Biochemist: This site on a DUF3368 domain-containing protein from Bacteroidota mixes charged and greasy side chains across helices and loops. A nanobody has to bury the greasy ones without stranding the charges.

The target: MPDQEKQIEQIDWIKVKAPQDQGMIVQLLEKIGLGEAESIVLAMEEQAKYLIIDEYKGRMIADSYGIKIVGILGVLIQAKQKGAISAAKPHIDQLIEIGFRLDKKLIERVLKGLGEL

The starting nanobody: QVQLVESGGGLVQAGGSLRLSCAVSGRTDSISEVGWFRQAPGKEREFVATIAWFDGSTLYADSVKGRFTISRDTAKNMVFLQMNSLKIEDTALYYCAVDTLEYDDDDGFYLFFIYWGQGTQVTVSS

Co-folded model of the target and the binder:
Amino acid sequence: MPDQEKQIEQIDWIKVKAPQDQGMIVQLLEKIGLGEAESIVLAMEEQAKYLIIDEYKGRMIADSYGIKIVGILGVLIQAKQKGAISAAKPHIDQLIEIGFRLDKKLIERVLKGLGEL
Amino acid sequence: QVQLVESGGGLVQAGGSLRLSCAVSGRTDSISEVGWFRQAPGKEREFVATIAWFDGSTLYADSVKGRFTISRDTAKNMVFLQMNSLKIEDTALYYCAVDTLEYDDDDGFYLFFIYWGQGTQVTVSS
Repeated sequence: MPDQEKQIEQIDWIKVKAPQDQGMIVQLLEKIGLGEAESIVLAMEEQAKYLIIDEYKGRMIADSYGIKIVGILGVLIQAKQKGAISAAKPHIDQLIEIGFRLDKKLIERVLKGLGEL
Repeated sequence: QVQLVESGGGLVQAGGSLRLSCAVSGRTDSISEVGWFRQAPGKEREFVATIAWFDGSTLYADSVKGRFTISRDTAKNMVFLQMNSLKIEDTALYYCAVDTLEYDDDDGFYLFFIYWGQGTQVTVSS
């Protein structure tokens, strides 16, 4: 999703990095897309505590490497609970606009739990 | 917190059909997606099909497109895999897997958790 990558690079609190282990990326490309494969390899190289993946197969593979998988909705819930944002709904709407695939019923459950429905 | 029980496997001749079932119990209000995976002897587990729990959107591995159909019954918490035109290469242990979004007390985040069934054997003979 090239438009998402360009928008992300313009955000100053996000660092863009490329993974180095091309052999592992090639192995994972047999199962998942390039973005997911690069994210998993980068998470392993950086010893990341959490990984955000929005695609089911990618989450299953990341889980098999012991990587904890945070949903983007979970990030927004936490941000509201810590007072970093006042509401989750506007950010969820933004994510949908830029092409994130989010389960509609899961969104409704999250927003109801946050008092924003 | 989610339990999975697969059924419907068995021995079938090439060209035949089977329907696999997966019963999902426990905290079903946290389910995000349900899928089928398979593992043949000596091979890695591979993706077969997935269905989003509430909107019903599906994705299939290229090797099964046009032959397999995933479906669900959210009222009964059941997921099905209809397998038609079976080939010897479809022989495998078939797993149901569930992806949930749950709050994790230790980390203080909502995390995706993956639950696997024990699998049901499908054997396709010539």

Structural biologist: Every structure here is computed, and every binding verdict derives from those models, not from measurement. Numbering is sequential along each chain, with no antibody scheme. Each mutant is compared with the working design, the best so far.

Biochemist: Take the nanobody replacements E33D in CDR1 and G108P in CDR3. The start has no reliable pose, so neither original residue has known partners. Is affinity likely to be gained or lost?

Structural biologist: Likely neither. Shortening an acid and stiffening CDR3 leave the pose unresolved, and the start remains the working design.

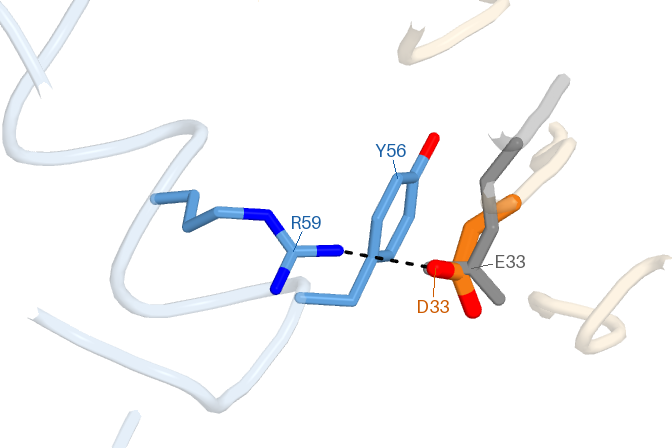
E33D near target Tyr56 and Arg59, with the old side chain gray, the new one orange and target residues blue. Each close-up shows one of several predicted models, with close polar atoms joined by dashes; a bond that most other predictions lack is treated as absent in the text.

Biochemist: What does Y110K, in CDR3, do to complex formation? Again, the old contacts are unknown.

Structural biologist: It is predicted to be disfavoured, so we keep the tyrosine. Swapping a ring for a flexible cation may cost packing surface, but no dependable pose confirms that.

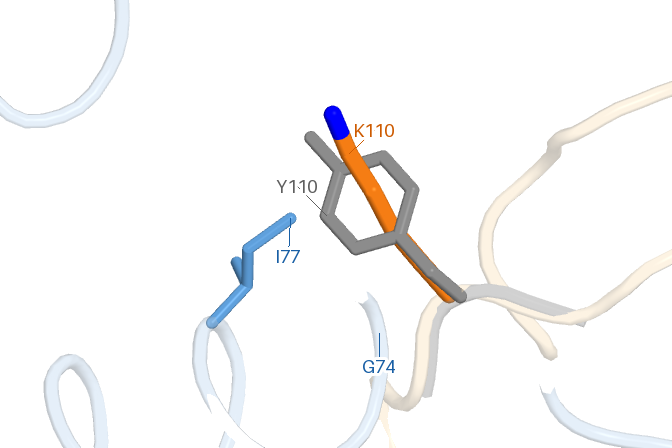
Y110K near target Gly74 and Ile77.

Biochemist: Try S30Y and S32R in CDR1 with A97T and L111Y in CDR3, all without established partners. Stronger binder or weaker?

Structural biologist: A weaker one, by prediction, and we discard it. All four add bulk, but the placement stays uncertain and contacts cannot explain the decline.

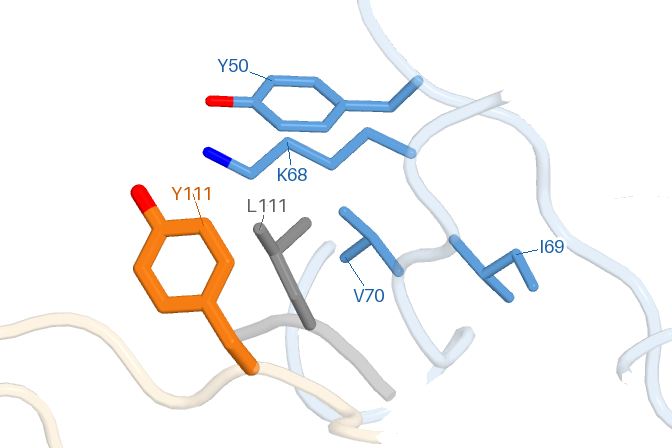
L111Y near target Tyr50, Lys68, Ile69 and Val70.

Biochemist: And D29L in CDR1 with F109H, Y110F and I114T in CDR3, likewise unplaced? Good idea or bad?

Structural biologist: Predicted binding drops, so the start stands. No convincing complex emerges to tell the four effects apart.

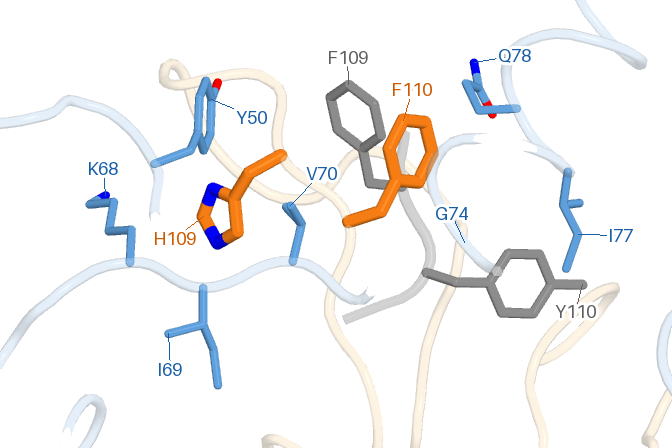
Y110F and F109H near target Tyr50, Gly74, Ile77 and Gln78.

Biochemist: S32V in CDR1 and I114F in CDR3 also replace residues with no assigned contacts. Does binding improve?

Structural biologist: Yes, predicted binding improves, and this becomes the working design. A credible pose appears, with nanobody Phe114 against target Arg59, Met60 and Asp63, while Val32 only grazes that arginine. A broad ring plausibly suits methionine and the hydrocarbon stem of arginine, though neither replacement is tested alone.

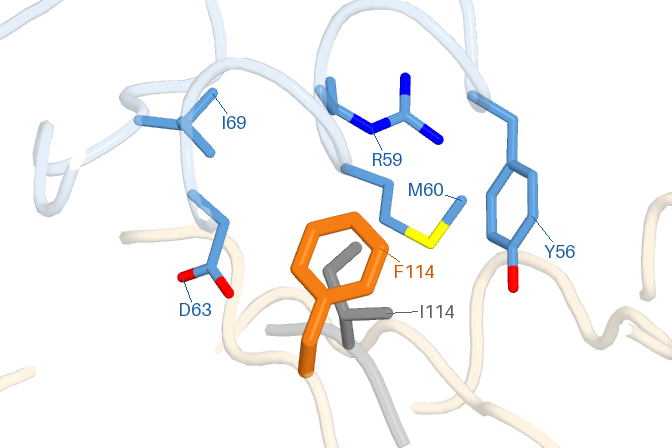
I114F near target Tyr56, Arg59, Met60 and Asp63.

Biochemist: In CDR3, Leu101 only brushes target Leu106 and Arg109. Does L101Y strengthen or weaken the grip?

Structural biologist: Neither; the modelled grip is essentially unchanged, and we retain leucine. The tyrosine packs against target Leu106 and hydrogen-bonds to the Gly74 backbone, while its own backbone bonds to Arg109. Why that brings no gain is unclear.

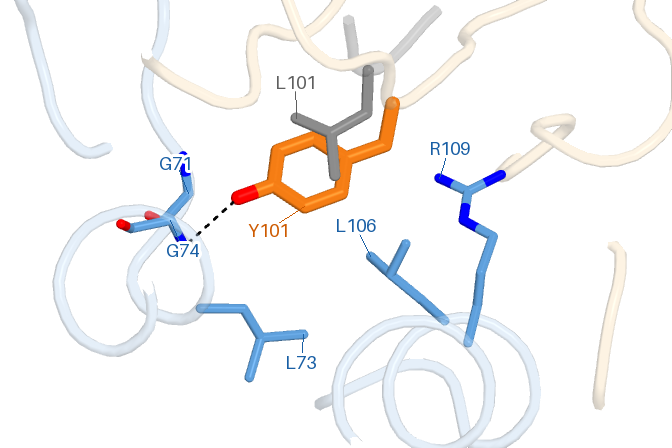
L101Y near target Gly74, Leu106 and Arg109.

Biochemist: Consider S30P with D107G. Ser30 in CDR1 skims target Arg109. Asp107 in CDR3 lies against target Tyr50 and Lys68, hydrogen-bonding to the first and salt-bridging the second. Gain or loss?

Structural biologist: A large predicted loss of affinity, with no trustworthy pose left, so we reject both. Glycine cannot replace the carboxylate's interactions, a likely cost, although proline may also distort CDR1.

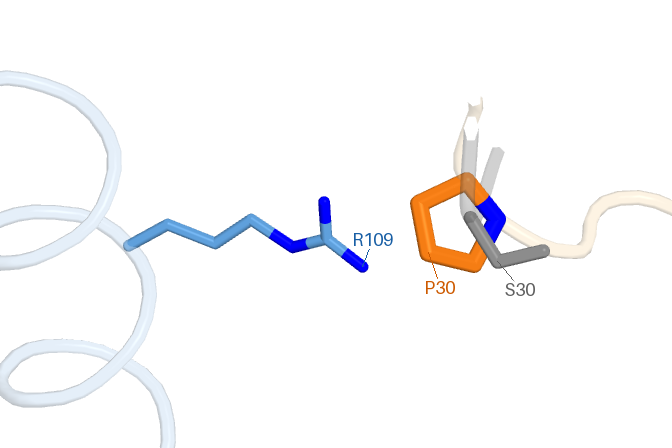
S30P overlaid on the working design's pose, near target Arg109.

Biochemist: How do F54M and F112L affect complex formation? Phe54 in CDR2 rests on target Lys105 and Arg109. Phe112 in CDR3 covers target Arg59, Ile69, Val70 and Gly71, and shares a backbone hydrogen bond with Ile69.

Structural biologist: It is predicted to be strongly disfavoured, and the pose becomes unreliable. Neither is kept. Leucine may cover that target loop less well than a flat ring, but the methionine could share the blame.

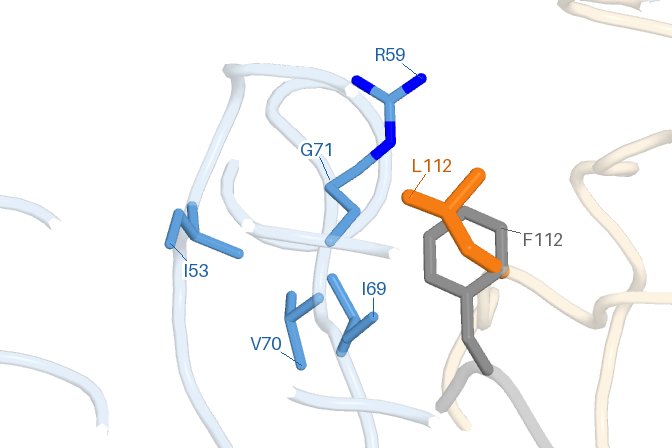
F112L near target Arg59, Ile69, Val70 and Gly71.

Biochemist: Now G35P, T50N and Y110T. The backbone of Gly35 in CDR1 hydrogen-bonds to target Tyr56, which Thr50 in CDR2 also packs against. Tyr110 leans on target Ile77. Stronger or weaker?

Structural biologist: Far weaker in the prediction, without a settled pose, so the working design stays. Proline has no backbone NH, asparagine lacks threonine's methyl, and threonine has less reach than tyrosine. Any of these could matter.

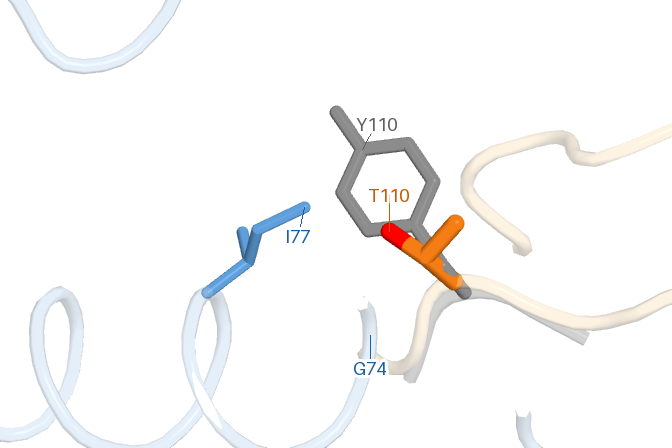
Y110T near target Gly74 and Ile77.

Biochemist: Nanobody Glu33 packs against target Tyr56 and forms a salt bridge with Arg59. Is E33Y a good idea?

Structural biologist: It is: predicted affinity rises, and we adopt it. Tyr33 still contacts target Tyr56 and now hydrogen-bonds to Asp103. Ring packing and that bond apparently outweigh the lost salt bridge, along with two losses elsewhere: nanobody Phe54's packing on target Lys105 and nanobody Ala97's backbone bond to target Tyr56.

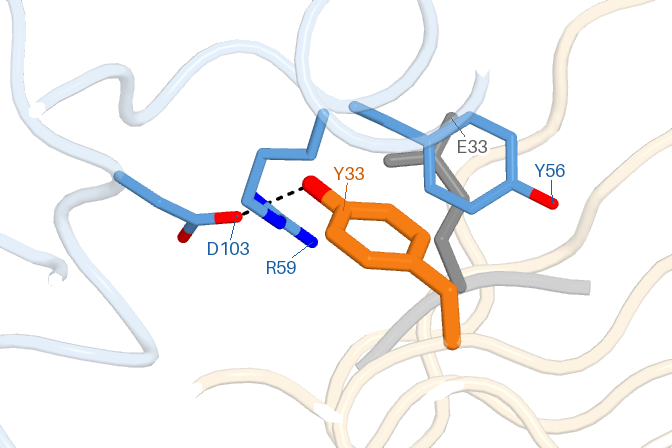
E33Y near target Tyr56, Arg59 and Asp103.

Biochemist: Combine Y33L, G35Q, D55N and F112P. Tyr33 has the contacts just described, Gly35 now only grazes target Tyr56, and Asp55 in CDR2 brushes target Lys105. Phe112 lies on target Arg59, Ile69 and Gly71, with its backbone bond intact. Any improvement?

Structural biologist: No, predicted binding declines sharply, the pose is lost, and we keep none. Two rings disappear, leucine cannot bond to target Asp103, and proline may disrupt the backbone pairing with Ile69. Their shares cannot be separated.

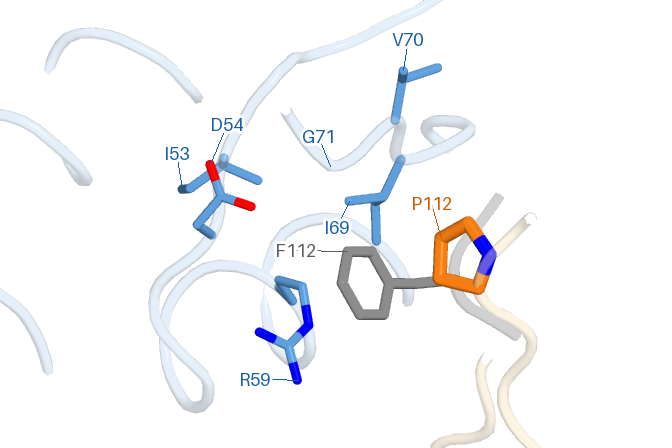
F112P overlaid on the working design's pose, near target Arg59, Ile69, Val70 and Gly71.

Biochemist: What do D99E and L101Y together do to the grip? Asp99 in CDR3 packs on target Tyr56 and salt-bridges Arg59, while Leu101 now lightly touches target Ile77.

Structural biologist: They strengthen it in the model, and both carry forward. Glu99 keeps the aspartate's partners, and Tyr101 again meets target Leu106 and the Gly74 backbone. L101Y alone was neutral, so the longer acid may fit better, or the tyrosine may pay off only alongside Glu99 or Tyr33.

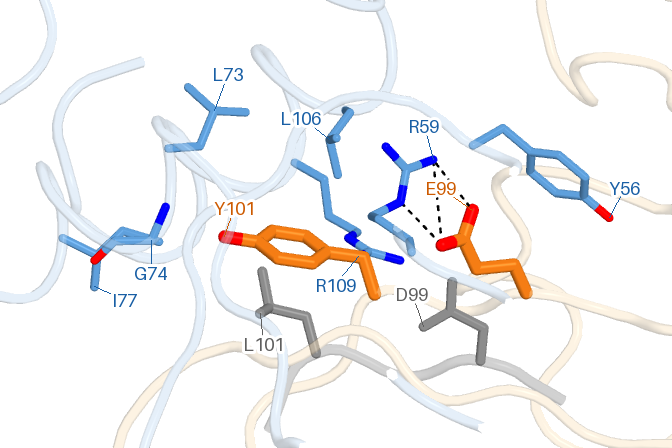
L101Y and D99E near target Tyr56, Arg59, Gly74 and Leu106.

Biochemist: Take I31L, F54S and F112Y. Ile31 in CDR1 has no lasting contact, Phe54 currently sits on target Asp103 and Lys105, and Phe112 spans target Arg59 and Ile69 through Gly71. Is affinity gained or lost?

Structural biologist: A gain is predicted, and all three join the working design. Ser54 hydrogen-bonds to target Asp103 and still meets Lys105, suggesting that a small hydroxyl suits this charged patch. Tyr112 loses target Val70 but preserves the other packing and the backbone bond. Leu31 makes no steady contact. No single replacement can take the credit.

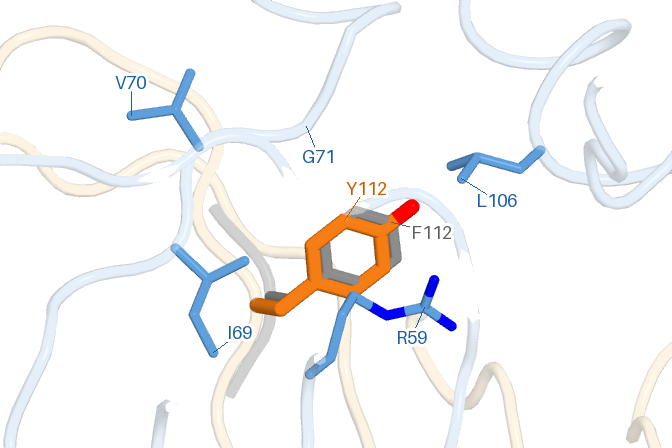
F112Y near target Arg59, Ile69, Val70 and Gly71.

Biochemist: How is complex formation affected by F109H, Y112D and F114N? Phe109 packs on target Tyr50 and Gln78, Tyr112 sits as described, and Phe114 covers target Tyr56, Arg59, Met60 and Asp63.

Structural biologist: It is predicted to be heavily disfavoured, with no reliable pose, and we leave the working design alone. Three large rings become smaller polar groups, probably stripping away much of CDR3's packing.

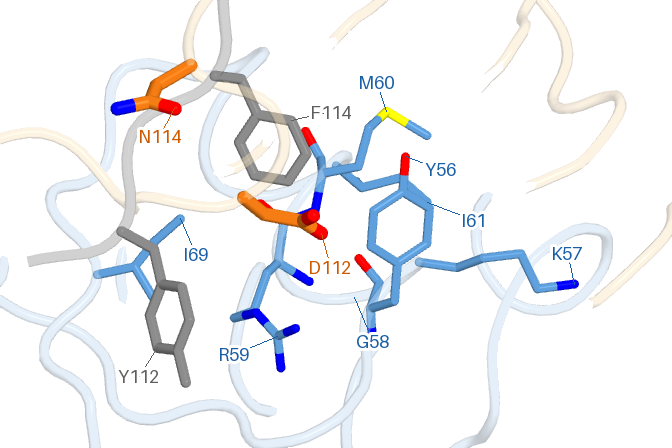
Y112D and F114N overlaid on the working design's pose, near target Tyr56, Arg59, Met60 and Ile69.

Biochemist: Try E102D, F109Y, Y110W and F113K, all in CDR3. Glu102 and Phe113 have no persistent partners, Phe109 meets target Tyr50 and Gln78, and Tyr110 meets target Ile77. Stronger binder or weaker?

Structural biologist: A stronger one, as modelled, and we take all four. Trp110 covers target Gly74 as well as Ile77, Tyr109 keeps its predecessor's partners, Asp102 skims target Arg109, and Lys113 has no steady contact. Elsewhere, nanobody Tyr101 gains a hydrogen bond to the target Gly71 backbone, and nanobody Leu111 packs on target Lys68. The larger indole may fill space beside the glycine, though its effect is not isolated.

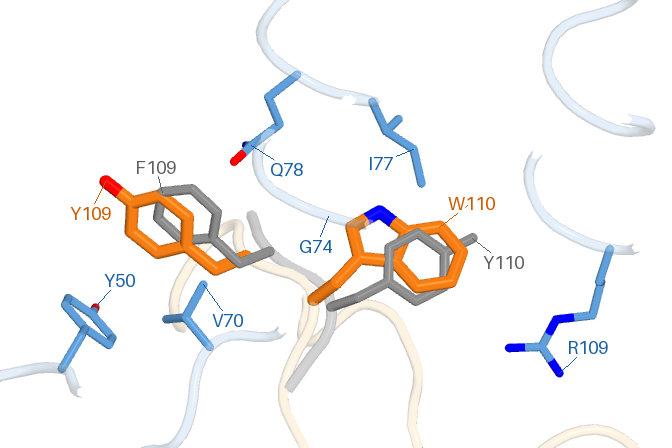
Y110W and F109Y near target Tyr50, Gly74, Ile77 and Gln78.

Biochemist: Which design is best overall?

Structural biologist: That last mutant, with a confident modelled interface and far better predicted binding than the start: QVQLVESGGGLVQAGGSLRLSCAVSGRTDSLVYVGWFRQAPGKEREFVATIAWSDGSTLYADSVKGRFTISRDTAKNMVFLQMNSLKIEDTALYYCAVETYDYDDDDGYWLYKFYWGQGTQVTVSS

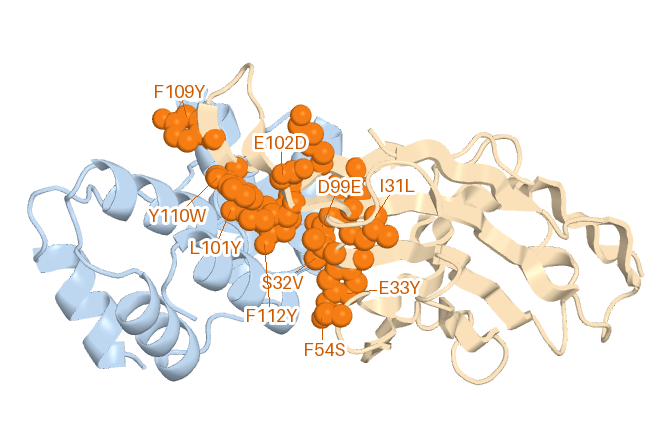
The final complex, with the target pale blue, the nanobody pale orange and side chains that differ from the start as orange spheres.

Biochemist: So what does this target want?

Structural biologist: The predictions favour an aromatic-rich CDR3. Phe114 covers the target helix around Arg59 and Met60, and phenylalanine or tyrosine at nanobody position 112 lies along the target's Ile69 loop. Nanobody Tyr109 meets target Tyr50 and Gln78, Trp110 meets Gly74 and Ile77, and Tyr101 offers hydrogen bonds to the target backbone.

They also favour acids at nanobody positions 99 and 107, facing target Arg59 and Lys68, and a serine at 54 facing target Asp103. Nanobody Tyr33, Thr50 and framework Phe47 surround target Tyr56, while framework Phe37 meets target Met60.

They argue against smaller, non-aromatic side chains at nanobody positions 110, 112 and 114, histidine at 109, removing Asp107, and proline where the backbone bonds to the target. Most of those warnings come from combined replacements, so blame at any one position remains an inference.